Designing a minibinder against a CBS domain-containing protein

A surface rich in polar and charged groups poses a chemical problem: water already solvates it well, and a binder must compensate for each hydrogen bond it displaces. The site considered here, on a CBS domain-containing protein from Bacillaceae, mixes such groups with a phenylalanine and a few small nonpolar side chains. All structures and effects on binding below are computed, and none is measured.

Target: MQTIQKHMTTFAECCSPSDDLYTLAKKMKENEIGFLPIVKDDHLVGCVTDRDVVIDGLAKEVQPNEVTAENIMQEKVITGYPDMSVDEASRLMQDHQIQRLVVTEDQKVKGVVSIGDLAVSKNADQAAGNTLSEISKPHPS

Starting binder, 81 residues: SRAERLLAQVEGDLENRVEGALEAGYSPEKAFALALAKVGEHRPQIRAQVRKMRPESEAEEKRIVNEIPAEARAFLARLSQ

Predicted structure:
């Protein structure tokens, strides 16, 4: 069984609820990512996307240094766990229309997986099955 | 050191991705290439982590970041034994 811990990035950049709009945007630019988990006291409390920054952050009638992650973050974060299967994670992400899944254990962030990370495993499973079938034919025909 | 811990995390992520691809049926060589490509996609994140360590120079930053391909090559050599 393919589990998501085999496909996650364990060094993902995280932010705090008090990080302002400038800090969020800078981290997204520096890391070349559009997704940041928000962590307080080592516990996942939310997430922010580049869309959240643009639409919710810039739409506020205050200065960007007065807008924080806590003000714009999604507090109900869809998460997985390390032993969750790739198939279950893929369905979860599809059902919630999310491109990134935060992997947690005891509410602590263990890593992040993307749709692209999981697509390698799912495509490989089908390709591997077909390849093994083709290889098996030359001997026992 | 913090640099050593980061490299260990990246190496662990690489090893996990190789194992996942092997379990999916890819040859060892292709499993490694796919895993390396995925770790390579995360170089901006690795660079950002290195910058938090406040390296003394741009050259030191590049040396730390570039060590990751060497670790990947060493891992491949261990697999072919």
């Amino acid at each position: 069984m393919q589990t998501i811990q085999k496909h996650m990035t364990t060094f993902a950049e995280c932010c705090s609820p008090s990080d302002d709009l400038y800090t969020l945007a800078k981290k997204m630019k520096e890391n070349e990512i559009g997704f940041l988990p928000i962590v307080k006291d080592d516990h996942l409390v939310g997430c922010v996307t580049d869309r959240d920054v643009v639409i919710d952050g810039l739409a506020k009638e205050v200065q960007p240094n007065e807008v924080t992650a806590e003000n714009i973050m999604q507090e109900k974060v869809i998460t997985g766990y390390p032993d969750m299967s790739v198939d279950e994670a893929s369905r979860l992400m599809q059902d919630h229309q999310i491109q990134r899944l935060v992997v947690t254990e005891d509410q602590k962030v263990k890593g992040v997986v993307s749709i692209g990370d999981l697509a390698v495993s799912k495509n490989a499973d089908q390709a591997a099955g077909n390849t093994l079938s083709e290889i098996s034919k030359p001997h026992p025909s | 050191s913090r640099a050593e811990r980061l490299l260990a995390q990246v190496e662990g992520d690489l090893e996990n991705r190789v194992e996942g691809a092997l379990e999916a049926g890819y040859s060892p060589e292709k499993a490694f290439a796919l895993a390396l490509a995925k770790v390579g996609e995360h170089r901006p994140q690795i660079r950002a982590q290195v910058r938090k360590m406040r390296p003394e120079s741009e050259a030191e930053e590049k040396r730390i970041v570039n060590e990751i391909p060497a670790e990947a090559r060493a891992f491949l050599a261990r697999l072919s034994q």

The binder's first two helices meet a target loop containing T9, T10 and F11, along with the helical segments nearby. Each variant is compared with the parent, meaning the best design up to that point.

1. Q45K/I46V is predicted to weaken binding. In the parent, both of these helix 2 residues lie against target F11, and Q45 also reaches target N31 and I33. The variant cannot be placed reliably on the target. A new charge beside the ring or a shorter nonpolar side chain could be responsible, but the pair does not distinguish them.

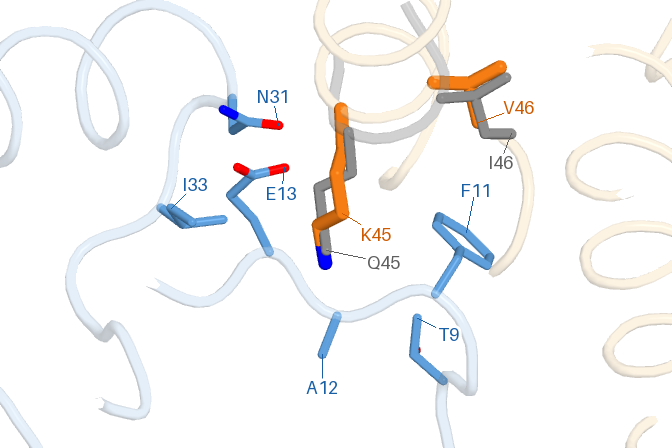
Q45K/I46V near target F11, N31 and I33, with old side chains gray, new ones orange and target residues blue, as in all close-ups. In every panel, a dashed line is a polar contact in that particular model; the description keeps to bonds found in a majority of the models.

2. N16A/R17Y greatly weakens predicted binding. On helix 1, the parent's N16 rests against target K6, while R17 hydrogen-bonds to target T9 and the backbone of K6 and H7, and forms a salt bridge with D117. No dependable bound structure emerges for the variant. Tyrosine cannot supply that salt bridge, a plausible cause, although shortening N16 may contribute.

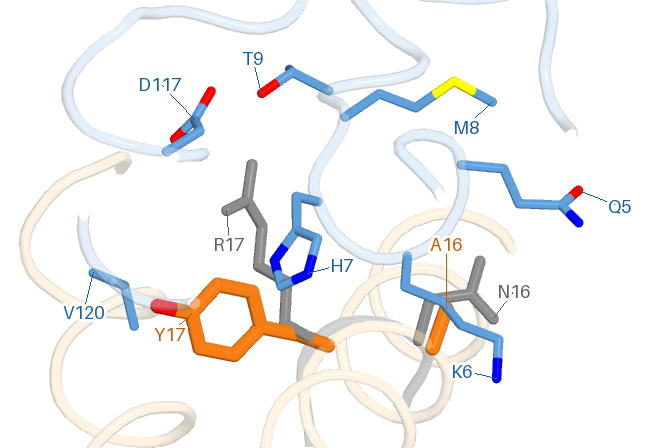
N16A/R17Y laid onto the parent's pose, near target K6, H7, T9 and D117.

3. With D13L, predicted binding falls sharply. The helix 1 aspartate hydrogen-bonds to both the side chain and the backbone of target T10 and touches F11. Leucine is similar in size but cannot accept these bonds, which probably explains why the variant's position on the target becomes uncertain.

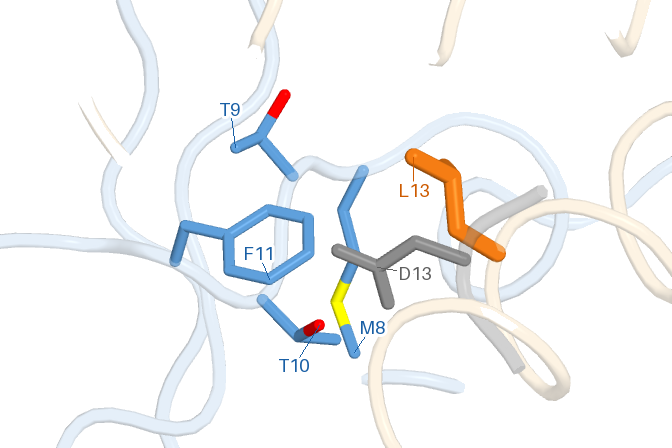
D13L beside target T9, T10 and F11.

4. G20A/A24E is predicted to strengthen binding. Both edits lie in helix 1. A20 keeps the backbone hydrogen bond to target Q2 and adds contact with target K6, while E24 hydrogen-bonds to Q2, which alanine only grazed. Elsewhere, binder H42 gains a hydrogen bond to target D117 and binder A48 meets target E30, though binder R17 loses its backbone bond to K6. Alanine also favors a helix more than glycine does, but neither edit can take sole credit. This variant becomes the parent.

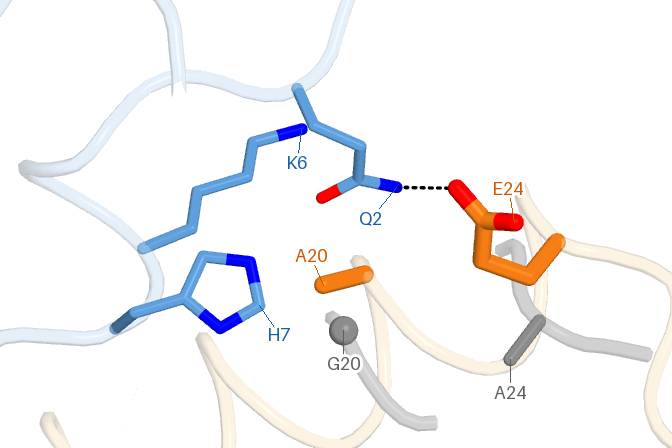
G20A/A24E near target Q2, K6 and H7, with the old binder laid onto the new pose.

5. For D13E/A37L, the prediction is much weaker binding, with no reliable placement. Glutamate keeps the charge of binder D13 but extends it by a methylene, perhaps too far for the bonds to target T10. However, A37 in helix 2 skims target A127 and T131, so leucine could also cause crowding there.

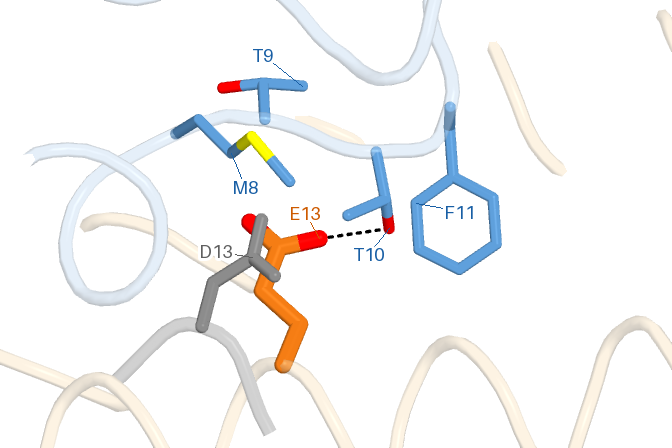
D13E beside target T9, T10 and F11.

6. A20L is predicted to weaken binding severely. The parent's alanine sits against target K6, with its backbone bonded to target Q2. The leucine variant has no well-defined bound arrangement, suggesting that the helix approaches too closely here to accommodate a large, branched side chain.

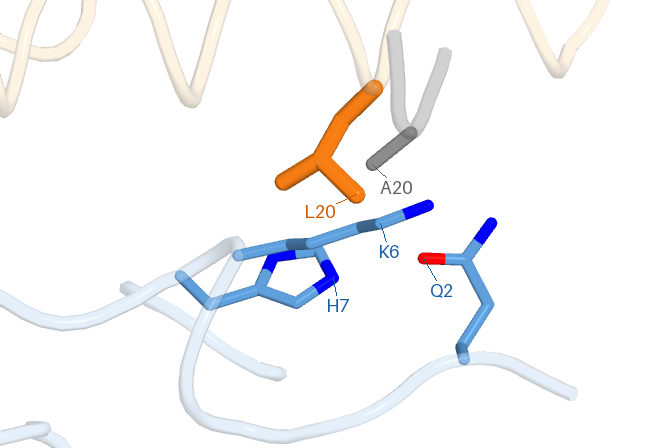
A20L laid onto the parent's pose, near target Q2, K6 and H7.

7. A48K also brings a large loss in predicted binding. The helix 2 alanine touches target E30, so lysine might seem a natural charge partner. Yet no trustworthy complex results. A long side chain may simply not fit where a methyl group already makes contact.

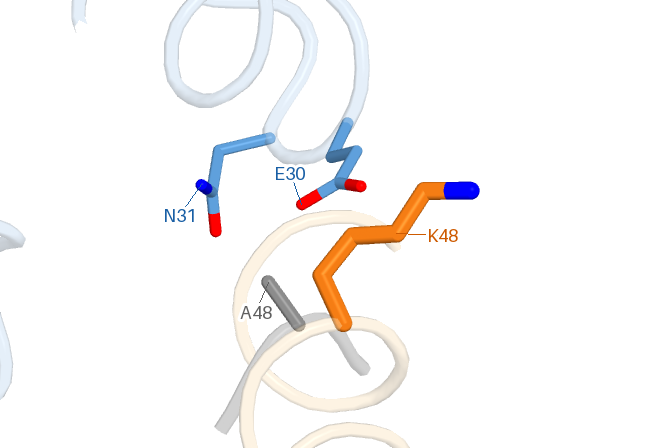
A48K near target E30 and N31.

8. E11M strengthens predicted binding. Neither side chain at this helix 1 position makes lasting contact with the target. Binder H42 gains contact with target T9, and binder E24 draws away from target Q2. These small changes do not clearly explain the gain, so any effect is presumably indirect. M11 is carried forward.

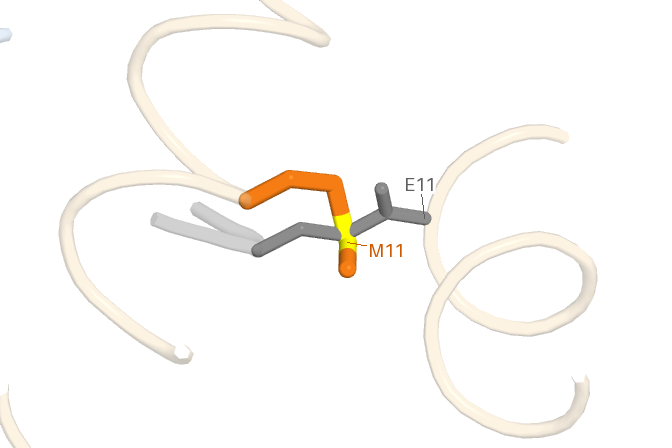
E11M, with no target residue close enough to be drawn.

9. E24A is predicted to weaken binding. In this parent the glutamate only brushes target Q2, as does the alanine replacing it. The variant loses the more distant hydrogen bond between binder H42 and target D117, which may reflect a subtle change in how the binder sits. E24 stays.

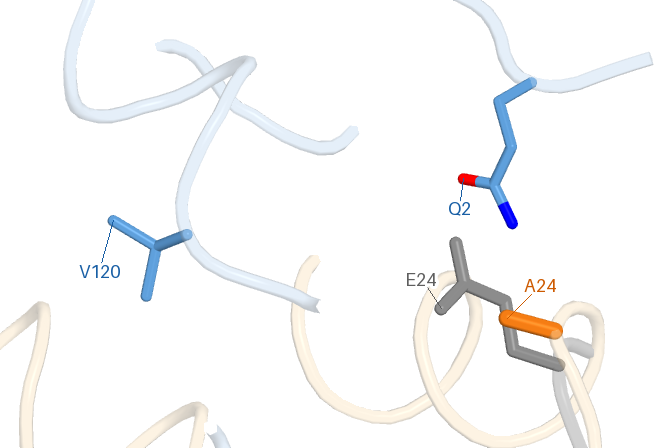
E24A near target Q2 and V120.

10. S27N/Q45V leaves predicted binding essentially unchanged. Binder position 27, in the loop after helix 1, stays clear of the target with either residue. V45 keeps the contact with target F11 but gives up that with N31, suggesting that the glutamine amide is dispensable. The parent is retained.

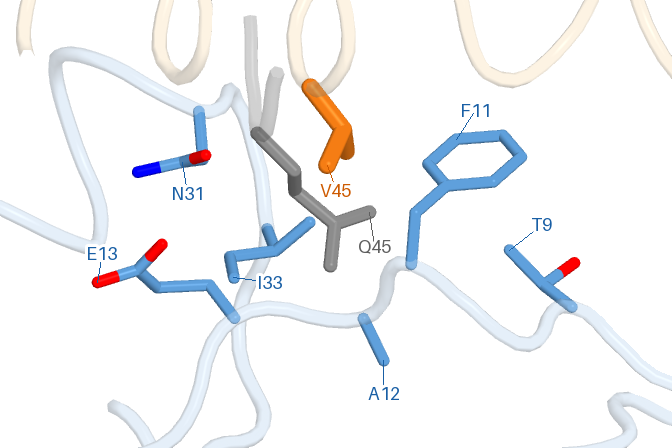
Q45V near target F11, N31 and I33.

11. Y26L/P69V is predicted to strengthen binding greatly. In the binder loop, Y26 only grazed target S121, whereas L26 settles against the nonpolar target residues V120 and A124. Position 69, in helix 3, has no persistent target contact before or after, although replacing proline restores a backbone NH and could regularize the helix.

The binder also shifts on the target. Its K38 exchanges a hydrogen bond to the backbone of target G116 for a salt bridge with D117, and its R51 pairs with target E30. Binder D13 and A20 lose their contacts with target F11 and K6, respectively. The pair alone does not reveal which edit drives the gain, and both enter the new parent.

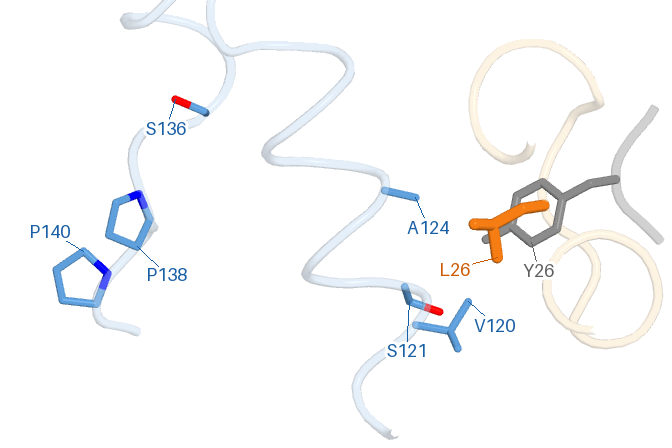
Y26L near target V120, S121 and A124.

12. E24A, applied to this parent, has little effect on predicted binding. The glutamate's hydrogen bond to target Q2 is lost, while alanine touches target S121, perhaps in compensation. Comparison with variant 9 shows that the same edit can fare differently in different backgrounds. The parent keeps E24.

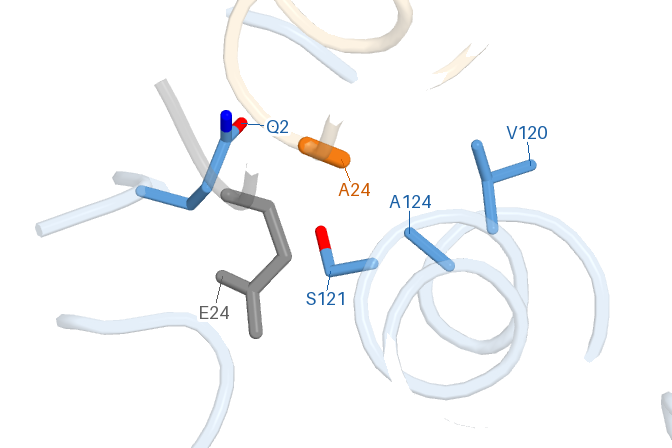
E24A near target Q2, V120, S121 and A124.

13. With E24A/L26Y, predicted binding stays about level, and the parent stands. A24 again gives up the bond to target Q2. Y26 now contacts target V120 and A124 and hydrogen-bonds to the V120 backbone. Binder D13 gains contact with target T9, while binder R17 loses some with target H7. Since E24A alone is also neutral, tyrosine appears to serve as well as leucine here.

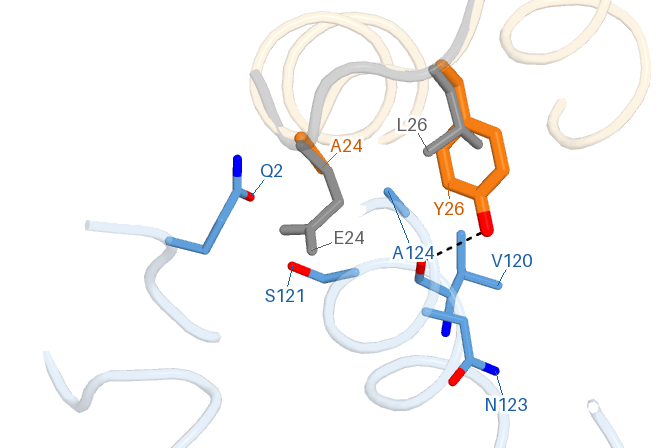
E24A/L26Y near target Q2, V120 and A124.

14. L26Y/K62E makes no appreciable difference to predicted binding and is not adopted. Tyrosine again bonds to the backbone of target V120 and lies against A124, while the charge reversal in helix 3 is away from the interface. Tolerance of tyrosine hints that P69V contributed to the gain in variant 11, although that edit is never tested alone.

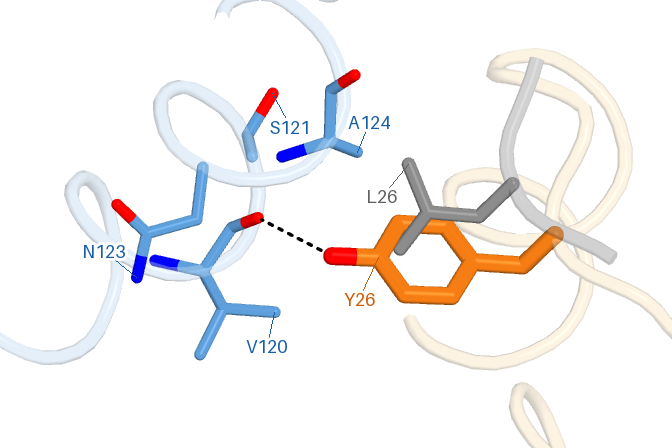
L26Y near target V120, N123 and A124.

15. R17H is predicted to weaken binding substantially. Histidine still touches target H7 but loses arginine's hydrogen bonds to the H7 backbone and T9, as well as the salt bridge with D117. The binder moves, bringing its L36 to target T131 and its Q49 and K52 to target E13, without making up the loss. Histidine, shorter and usually neutral, apparently cannot link the target's loop to D117.

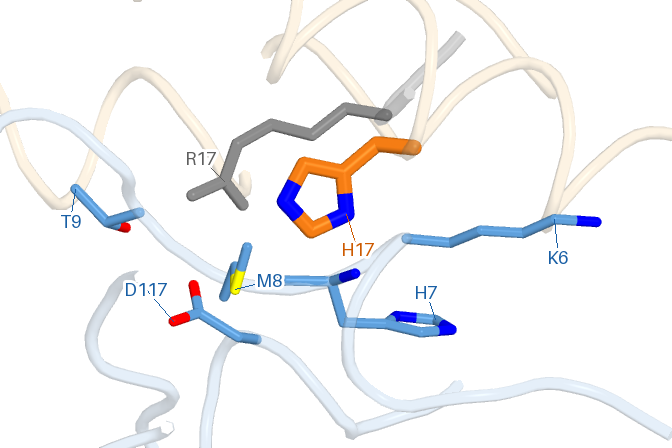
R17H near target H7, T9 and D117.

16. R17H/A20N likewise gives far weaker predicted binding. H17 again retains only its contact with target H7. N20 touches and hydrogen-bonds to H7, replacing the backbone bond that A20 made to target Q2, but this does not rescue the design. Because R17H alone is so costly, the effect of asparagine remains unclear.

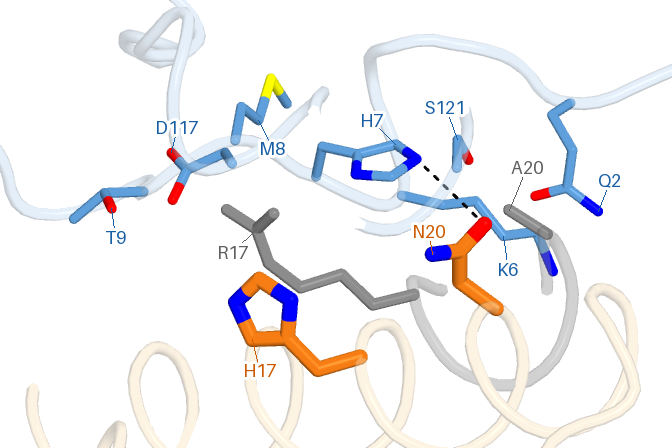
R17H/A20N near target Q2, H7, T9 and D117.

17. Under L6M/D13E, predicted binding drops steeply. M6 preserves the helix 1 contact with target F11, but E13 in the binder loses the aspartate's hydrogen bonds to target T10. Binder Q9 also releases T10 and F11, and binder R17 loses its bond to target T9. New contacts from binder A20 to target K6, and from binder Q49 and K52 to target E13, do not compensate. Together with variants 3 and 5, this suggests that position 13 needs aspartate's length as well as its polarity, though neither glutamate variant is a single edit.

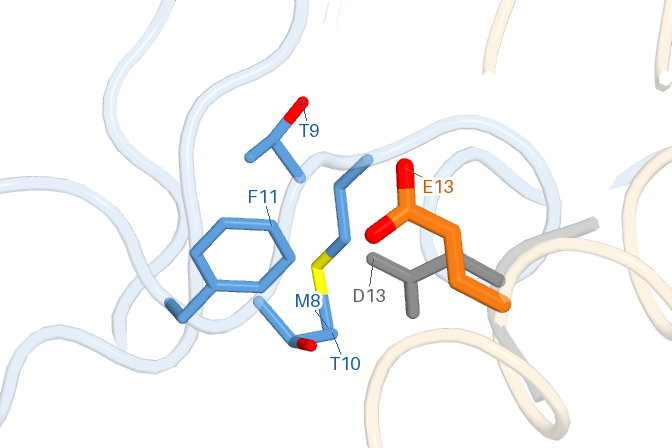
D13E beside target M8, T9, T10 and F11.

18. A37S is predicted to leave binding much as it is. Neither alanine nor serine at this helix 2 position consistently reaches the target, so the added hydroxyl has no evident partner there. The parent is unchanged.

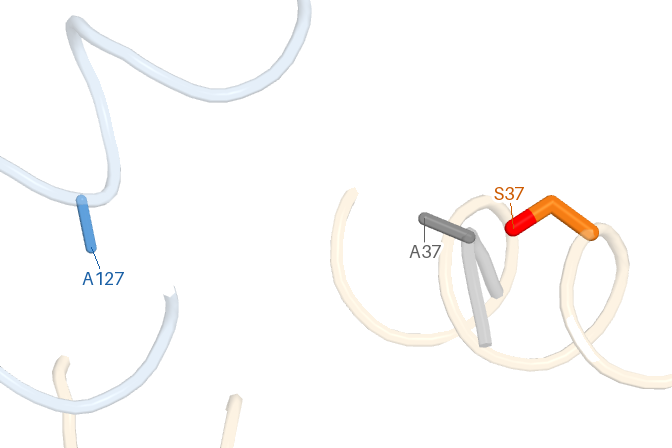
A37S near target A127.

19. M11E/L26Y is about neutral for predicted binding and is not kept. Binder position 11 remains out of contact, while Y26 touches target V120 and bonds to its backbone. The earlier advantage of methionine is not evident in this combination, so it may depend on the background.

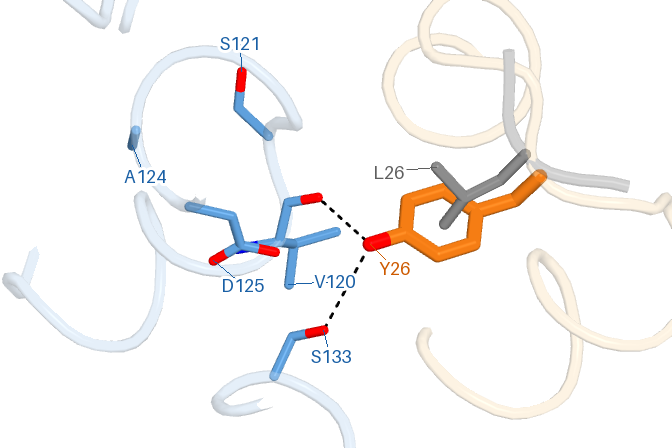
L26Y near target V120, S121 and A124.

The best design overall is variant 11, which carries E11M, G20A, A24E, Y26L and P69V and is predicted to bind far more strongly than the starting binder.

Final sequence: SRAERLLAQVMGDLENRVEAALEEGLSPEKAFALALAKVGEHRPQIRAQVRKMRPESEAEEKRIVNEIVAEARAFLARLSQ

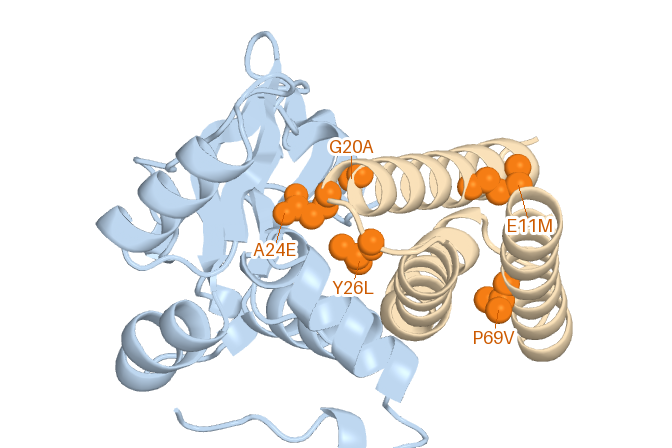
The final complex, with the target pale blue, the binder pale orange and side chains that differ from the start as orange spheres.

Against this target, the predictions favor precisely fitted polar groups beside a nonpolar patch. The clearest preferences are for binder D13, whose short carboxylate side chain engages target T10, and binder R17, whose long cationic side chain links target H7, T9 and D117. Every variant altering either fares much worse. Target F11 is surrounded by binder L6, Q9, V10, H42, Q45 and I46, with valine apparently acceptable at 45. At binder position 26, either leucine or tyrosine can cover target V120.

The favored model also has salt bridges from binder E19 and E23 to target K6, from binder K38 to target D117, and from binder R51 to target E30, although none of these binder residues is tested by an edit. Glutamate at binder position 24 helps only in some backgrounds, and V69 is worth retaining despite its unproven individual role.

The predictions argue against lengthening D13 or making it nonpolar, replacing R17 with a ring, or combining K45 with V46. They also favor alanine over leucine at binder position 20 and over lysine at 48, where space seems to be limited even when the charges are complementary.